The starting design is a nanobody (VHH) modelled against a bacterial mRNA interferase.

Target sequence: MERGEVWWADLGEPDGSEPGYRRPVVIVQSDAFNRSRLRTVIVVVLMTNLRLLDAPGNVLISAKASGLSRDSVANVSQLVTLDRDFLIERAGRLRGQPLKDLENGLRLVLDL

Starting nanobody: QVQLVESGGGLVQAGGSLRLSCAASGRTSSTDVMGWFRRAPGKEREFVATIKWKDGRTFYTDSVKGRFTISRDHAKNTVSLQMNSLRPEDTAVYYCAASDDEYAGRLVSLYEYWGQGTRVTVSA

Structure prediction before any mutation:
Amino acid sequence: MERGEVWWADLGEPDGSEPGYRRPVVIVQSDAFNRSRLRTVIVVVLMTNLRLLDAPGNVLISAKASGLSRDSVANVSQLVTLDRDFLIERAGRLRGQPLKDLENGLRLVLDL
Amino acid sequence: QVQLVESGGGLVQAGGSLRLSCAASGRTSSTDVMGWFRRAPGKEREFVATIKWKDGRTFYTDSVKGRFTISRDHAKNTVSLQMNSLRPEDTAVYYCAASDDEYAGRLVSLYEYWGQGTRVTVSA
Repeated sequence: MERGEVWWADLGEPDGSEPGYRRPVVIVQSDAFNRSRLRTVIVVVLMTNLRLLDAPGNVLISAKASGLSRDSVANVSQLVTLDRDFLIERAGRLRGQPLKDLENGLRLVLDL
Repeated sequence: QVQLVESGGGLVQAGGSLRLSCAASGRTSSTDVMGWFRRAPGKEREFVATIKWKDGRTFYTDSVKGRFTISRDHAKNTVSLQMNSLRPEDTAVYYCAASDDEYAGRLVSLYEYWGQGTRVTVSA
């Protein structure tokens, strides 16, 4: 798994194995850490509520760029650490400008 | 602005039935999920049931499966919760909630719109 990959993930609910409880996330952890023995991964949650674009740093992710069926917003204020086993199914991978925009949004929200 | 108004709460004996209704106003076509959450005395709000507005797919917490049924009415812009075989443990304030996020599911924090709640009391 690599930075920028889009996954369907179970966000740690006790009975989250049913399809209706999964949501898309983007891996934002560096590939050096992704290749390590670390059992967790840092992700950003994707939302279909496009009004969230009004929040500073949030990024529009087109369906084509994400491999999902709808446009979504990468909500940079929702950074989540997950057990790697909660990444269920790969949907795609962000590349180029969408990934750069997401990185800039993270710098903004984290004051880096 | 979405506004949600619940109705149908009350006092019922164990084993009985009750039907909650939630009228939504101000919804746009972008509202994707509606559902019911409940808060028992001294506890946090917990997921009960959700329904995806467009396709009608439903999801339930395990403790209510087979007893509760969530449904929607597009024409009336309402969501209902039919509660059968009620138990004292079902006693709570029941909240209608809605989200513009298709994947909100059972996470309380992903619901932007909330009703004021309707009280359900199940006596032994």

All structures here are computational predictions, and every outcome comes from evaluating their interfaces rather than from measurement. Residues are numbered sequentially along each chain, not by an antibody scheme.

The nanobody meets the target mostly through CDR3, which lies against strand residues Trp8, Arg23, Pro24 and Met47 and reaches nearby loops and the helical Arg51. CDR1 touches the target's Arg70, while CDR2 and the framework lie beside its Glu18, Gly20 and Tyr21. Each trial is compared with the baseline, the best design so far.

## Trial 1: positions 102 and 103

The CDR3 substitutions are glutamate 102 to aspartate and tyrosine 103 to glutamate. Glu102 has a backbone hydrogen bond to the target's Thr48 and a salt bridge with its Arg70. Tyr103 rests against target Trp8, Arg23, Pro24 and Thr48, with a backbone hydrogen bond to Arg23.

The calculation strongly disfavors the pair and finds no reliable pose. Shortening one side chain and replacing a packed ring with a charge could each be responsible.

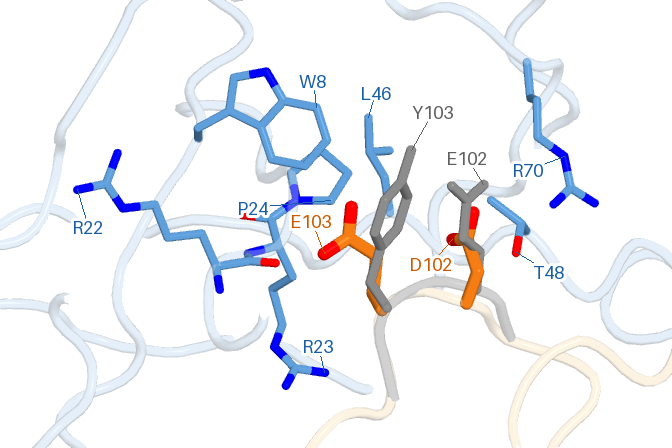
Glutamate 102 to aspartate and tyrosine 103 to glutamate, overlaid on the baseline pose, with old side chains gray, new ones orange and target residues, including Trp8, Arg23 and Arg70, blue. Only one of the repeated predictions is pictured each time, with dashes for its possible hydrogen bonds; the discussion ignores those that don't recur across predictions.

## Trial 2: positions 101 and 106

This trial changes aspartate 101 to histidine and arginine 106 to asparagine, both in CDR3. Asp101 lies against target Met47 and hydrogen-bonds to Thr48. Arg106 pairs with target Glu13, bonds to its backbone and leans on Tyr21.

The variant is expected to be a much weaker binder. It cannot be placed with confidence, and lost polar contacts at either site might explain why.

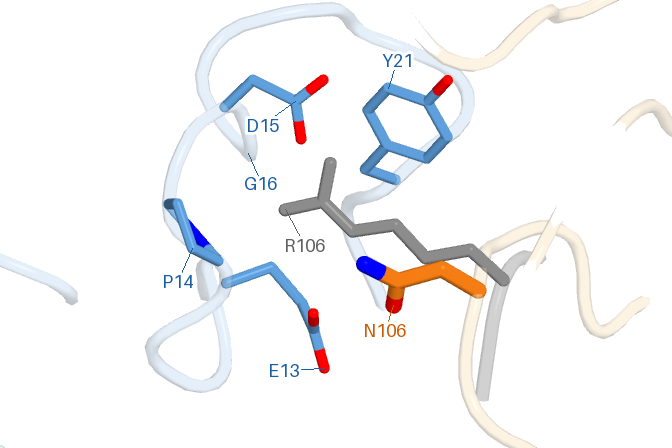
Arginine 106 to asparagine, overlaid on the baseline pose near target Glu13 and Tyr21.

## Trial 3: positions 101 and 103

Aspartate 101 to arginine is combined with tyrosine 103 to phenylalanine. The acid sits by target Met47 and Thr48, and the ring by Trp8, Arg23 and Pro24.

This combination is heavily disfavored by the calculation, and no dependable pose emerges. The charge reversal is the more drastic change chemically, though this trial cannot separate the two.

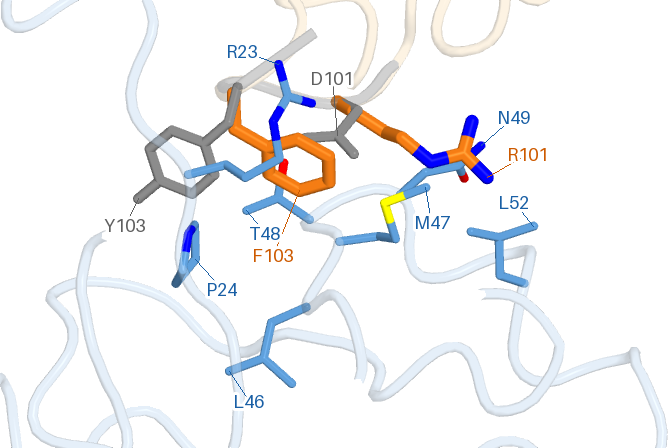
Aspartate 101 to arginine and tyrosine 103 to phenylalanine, overlaid on the baseline pose near target Arg23, Met47 and Thr48.

## Trial 4: position 32

The only substitution is aspartate 32 to glutamate in CDR1, where Asp32 forms a salt bridge with Arg70 in a target loop.

The calculation favors it, and Glu32 enters the baseline. The salt bridge persists, so the extra methylene may let the carboxylate reach the same partner with better geometry.

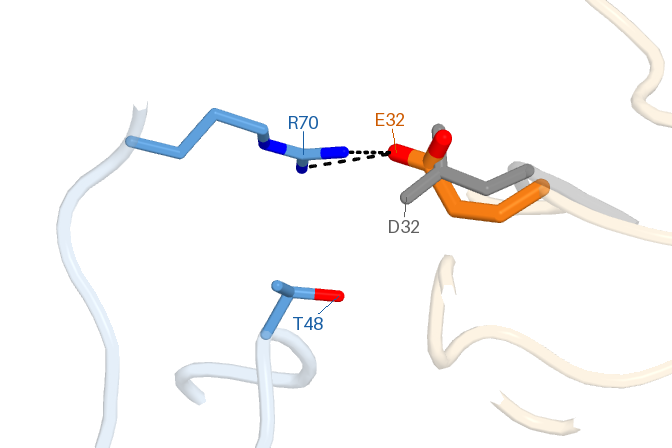
Aspartate 32 to glutamate, with target Thr48 and Arg70.

## Trial 5: positions 103 and 113

Here tyrosine 103 to phenylalanine comes with tyrosine 113 to histidine. Tyr103 covers the target patch around Trp8 and Pro24, while Tyr113, at the end of CDR3, only grazes target Arg51.

Predicted binding is about unchanged, and neither substitution is kept. Phe103 reproduces the tyrosine's packing and backbone hydrogen bond, and His113 has no consistent contact. The hydroxyl at 103 therefore looks dispensable, which points to Arg101 as the likelier problem in trial 3.

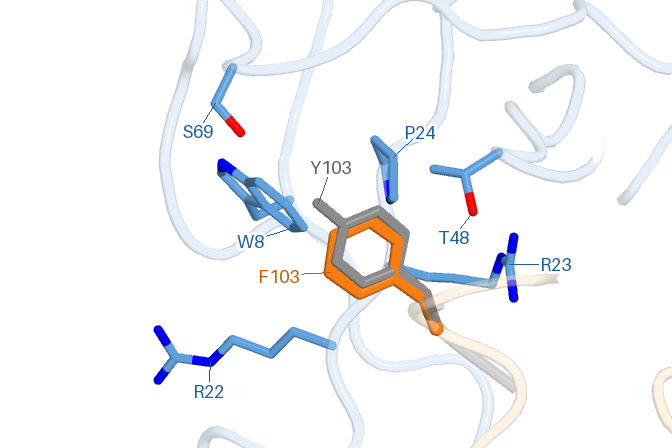
Tyrosine 103 to phenylalanine, with target Trp8, Arg23, Pro24 and Thr48.

## Trial 6: positions 59 and 110

The substitutions are phenylalanine 59 to tyrosine in CDR2 and leucine 110 to glutamine in CDR3. Phe59 lies over target Gly20, and Leu110 against target Arg23.

The result is expected to be a stronger binder and becomes the baseline. Tyr59 still covers Gly20, but Gln110 only brushes Arg23. Elsewhere, the binder's Tyr103 loses its backbone hydrogen bond to Arg23, and its Arg106 stops packing against Glu13. These contacts do not explain the gain, and neither substitution can be credited alone.

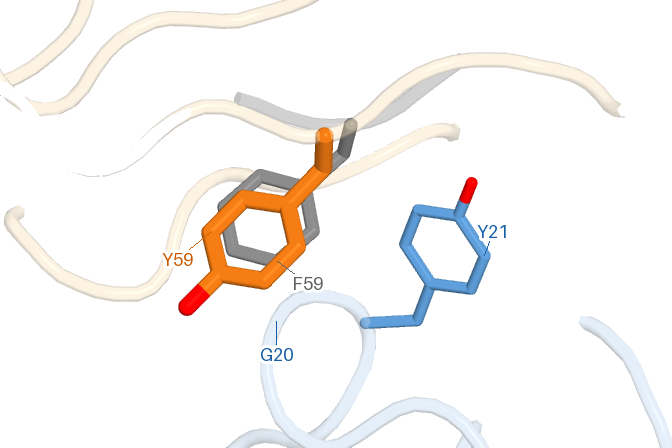
Phenylalanine 59 to tyrosine, with target Gly20 and Tyr21.

## Trial 7: positions 103 and 106

This trial takes tyrosine 103 to leucine and arginine 106 to lysine. Tyr103 sits on the target's Trp8 patch, and Arg106 now forms salt bridges with target Asp10 and Glu13 while touching Tyr21.

A much weaker binder is expected, with no trustworthy pose. Leucine keeps the hydrophobicity and lysine the charge, so the flat shape of the ring, the guanidinium group or both may matter.

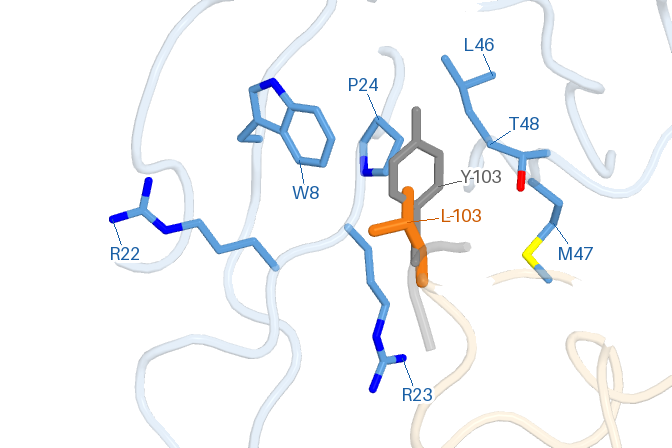
Tyrosine 103 to leucine, with target Trp8, Arg23, Pro24 and Thr48.

## Trial 8: position 101

Aspartate 101 to isoleucine is tested alone. In this baseline, Asp101 forms a salt bridge with target Arg23, lies against Met47, and hydrogen-bonds to both the backbone and side chain of Thr48.

The substitution is strongly disfavored by the calculation, and the nanobody's placement becomes uncertain. Isoleucine's side chain offers neither charge nor hydrogen bonding, which suggests that this polar network anchors the loop.

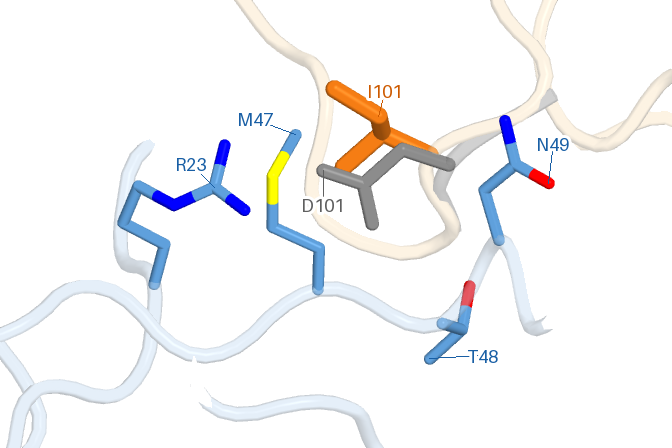
Aspartate 101 to isoleucine, overlaid on the baseline pose near target Arg23, Met47 and Thr48.

## Trial 9: positions 101 and 105

The CDR3 changes are aspartate 101 to serine and glycine 105 to serine. Asp101 links target Arg23 and Thr48, whereas Gly105 makes only glancing contact with target Gly20.

The calculation disfavors the variant by a wide margin and yields no reliable pose. Serine can hydrogen-bond but is probably a poor substitute for the longer, charged aspartate. A side chain at 105 could also restrict the loop.

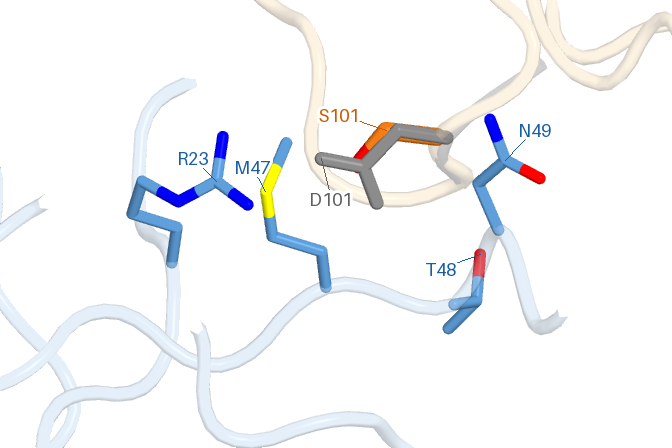
Aspartate 101 to serine, overlaid on the baseline pose near target Arg23, Met47 and Thr48.

## Trial 10: positions 32 and 103

Glutamate 32 to tryptophan is paired with tyrosine 103 to glutamate. Glu32 is salt-bridged to target Arg70, and Tyr103 rests on target Trp8, Arg23, Pro24 and Thr48.

This design is expected to bind far more weakly, and its pose is unresolved. A ring now replaces a paired acid and an acid replaces a packed ring, so both sites are plausibly mismatched.

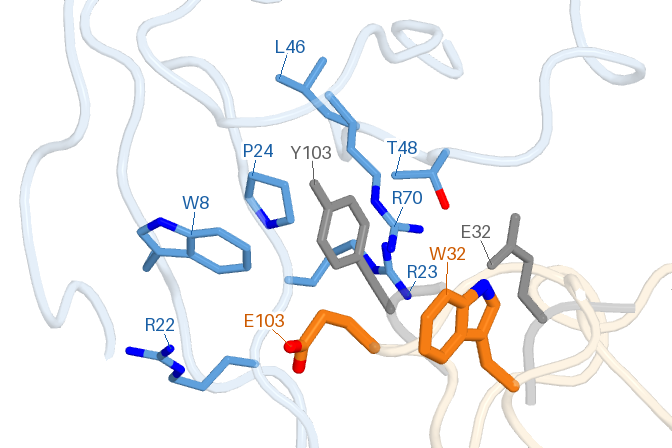
Glutamate 32 to tryptophan and tyrosine 103 to glutamate, with target Trp8, Arg23, Pro24 and Arg70.

## Trial 11: positions 30 and 101

The substitutions are serine 30 to asparagine in CDR1 and aspartate 101 to glycine. Ser30 hydrogen-bonds to target Arg51, and Asp101 engages target Arg23, Met47 and Thr48.

The pair is sharply disfavored by the calculation, leaving no dependable contacts to inspect. Removing the Asp101 side chain could be enough, although Asn30 may contribute.

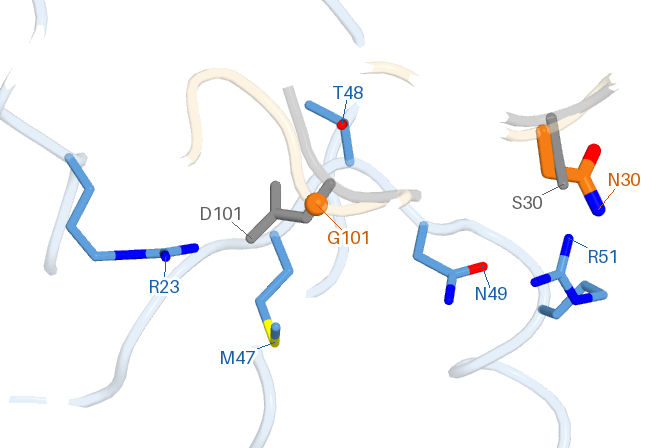
Serine 30 to asparagine and aspartate 101 to glycine, overlaid on the baseline pose near target Arg23, Thr48 and Arg51.

## Trial 12: positions 100 and 102

This trial changes aspartate 100 to arginine and glutamate 102 to alanine in CDR3. Asp100 touches target Asn49 and pairs with Arg51, while Glu102 contacts target Thr48 and pairs with Arg70.

The variant is expected to be a weaker binder. Arg100 lies against Asn49 and Arg51, bringing like charges together. Ala102 keeps the packing and backbone hydrogen bond with Thr48, but both salt bridges vanish, as does the bond from the binder's Ser30 to Arg51. Poorer charge complementarity is the likely cost.

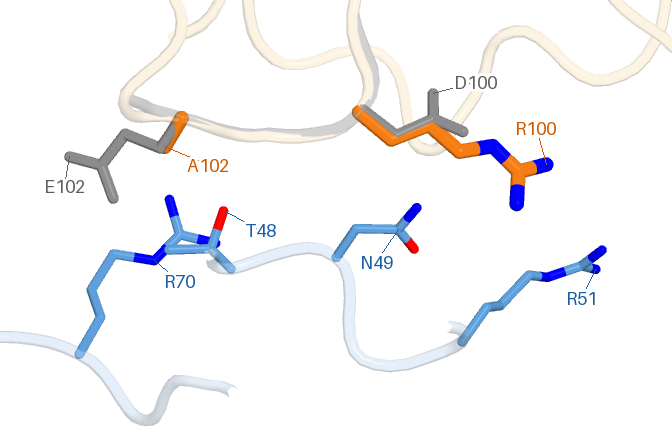
Aspartate 100 to arginine and glutamate 102 to alanine, with target Thr48, Asn49, Arg51 and Arg70.

## Trial 13: positions 101 and 113

Aspartate 101 to arginine now comes with tyrosine 113 to phenylalanine. Asp101 bonds to target Arg23 and Thr48, and Tyr113 just reaches target Arg51.

The calculation strongly disfavors this design and cannot place it reliably. Position 113 tolerates a change in trial 5, so a long positive side chain beside the target's Arg23 is the more probable cause.

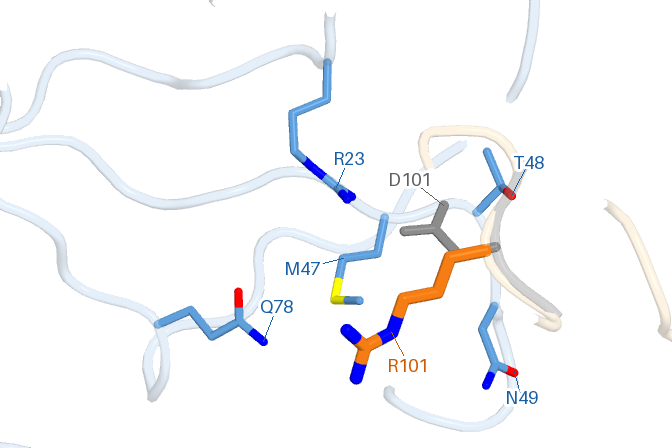
Aspartate 101 to arginine, overlaid on the baseline pose near target Arg23, Met47 and Thr48.

## Trial 14: position 103

The single substitution is tyrosine 103 to glutamine, replacing the ring that meets target Trp8, Arg23, Pro24 and Thr48.

Expected binding is much weaker, and no convincing pose remains. Since phenylalanine is tolerated here, the patch seems to need a broad aromatic surface that a flexible amide cannot supply.

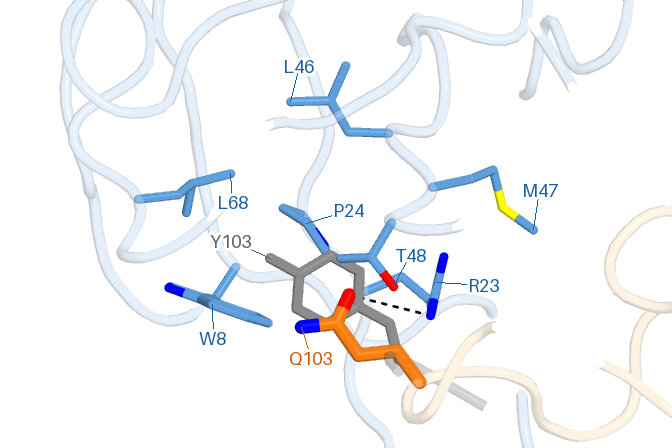
Tyrosine 103 to glutamine, with target Trp8, Arg23, Pro24 and Thr48.

## Trial 15: positions 59 and 101

This trial takes tyrosine 59 to asparagine and aspartate 101 to asparagine. Tyr59 covers target Gly20, and Asp101 sits among target Arg23, Met47 and Thr48.

The pair is heavily disfavored by the calculation, and the pose is uncertain. Asparagine resembles aspartate in shape, hinting that the charge at 101 matters, but losing the ring at 59 could also be to blame.

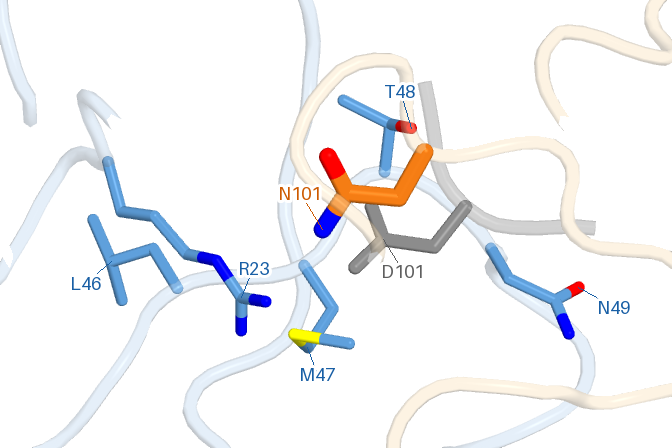
Aspartate 101 to asparagine, with target Arg23, Met47 and Thr48.

## Trial 16: position 104

Alanine 104 to valine enlarges a CDR3 residue that lightly touches target Arg23.

The calculation disfavors the change. Val104 makes only marginal contact with target Gly20 and Arg23, which does not explain the loss. Its branched side chain may constrain the loop.

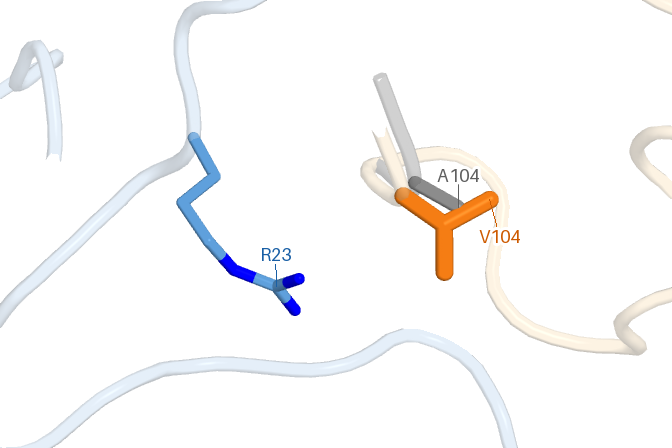
Alanine 104 to valine, with target Arg23.

## Trial 17: positions 109 and 110

The CDR3 substitutions are serine 109 to arginine and glutamine 110 to phenylalanine. Ser109 has no persistent contact, and Gln110 only skims target Arg23.

A stronger binder is expected, and both substitutions are kept. Phe110 nestles against target Leu11, Arg23, Val45 and Met47, while Arg109 grazes target Leu11, Gln78 and Val80. The binder's Tyr103 regains its backbone hydrogen bond to Arg23, although its Glu102 and Leu107 lose packing with target Arg70 and Gly12, respectively. Covering a largely hydrophobic patch with a ring is a plausible reason for the gain, but neither substitution is tested alone.

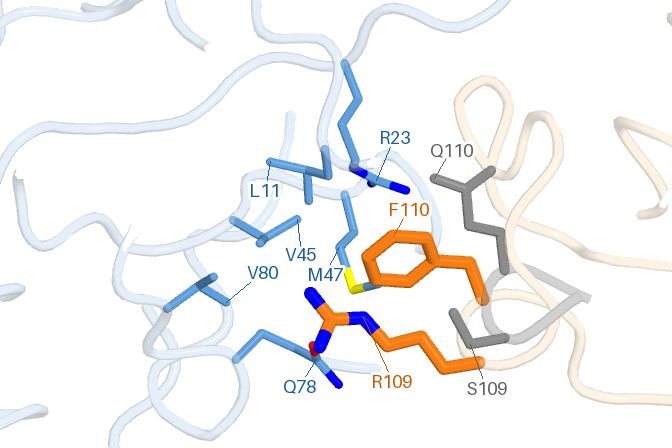
Serine 109 to arginine and glutamine 110 to phenylalanine, with target Leu11, Arg23, Val45, Met47, Gln78 and Val80.

## The resulting design

The best design comes from trial 17: QVQLVESGGGLVQAGGSLRLSCAASGRTSSTEVMGWFRRAPGKEREFVATIKWKDGRTYYTDSVKGRFTISRDHAKNTVSLQMNSLRPEDTAVYYCAASDDEYAGRLVRFYEYWGQGTRVTVSA

It differs from the start by aspartate 32 to glutamate, phenylalanine 59 to tyrosine, serine 109 to arginine and leucine 110 to phenylalanine. Its interface is confidently predicted, and it is expected to be a much stronger binder than the starting nanobody.

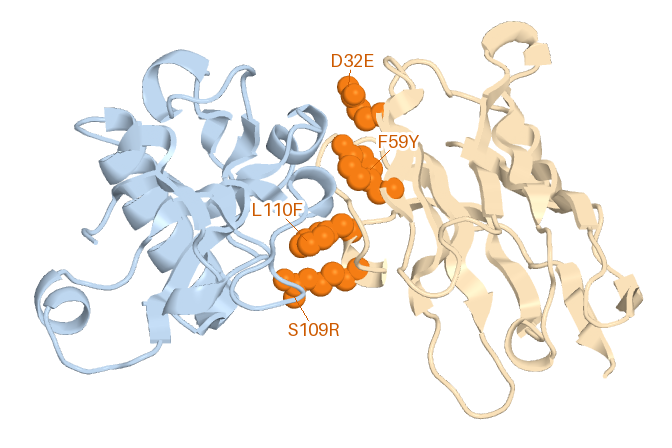
The whole final complex, with the target pale blue, the binder pale orange and the side chains that differ from the start as orange spheres.

## What the predictions favor

The predictions favor a CDR3 anchored by aspartate at 101, facing target Arg23 and Thr48, and by tyrosine or phenylalanine at 103, against target Trp8 and Pro24. Every variant lacking either feature is strongly disfavored, including a single substitution at each site.

Around these anchors, they favor acids opposite the target's arginines: Glu32 and Glu102 toward Arg70, and Asp100 toward Arg51. The binder's Arg106 complements target Asp10 and Glu13, though it is never varied alone. The best design also places Tyr59 over target Gly20 and Tyr21, and Phe110 against target Leu11, Val45 and Met47. Both come from paired substitutions, and glutamine at 110 also appears in a favored design, so a ring there looks useful but not essential.

The changes to avoid are replacing Asp101, putting a nonaromatic residue at 103, trading the acids at 100 and 102 for positive or neutral side chains, and enlarging Ala104 to valine.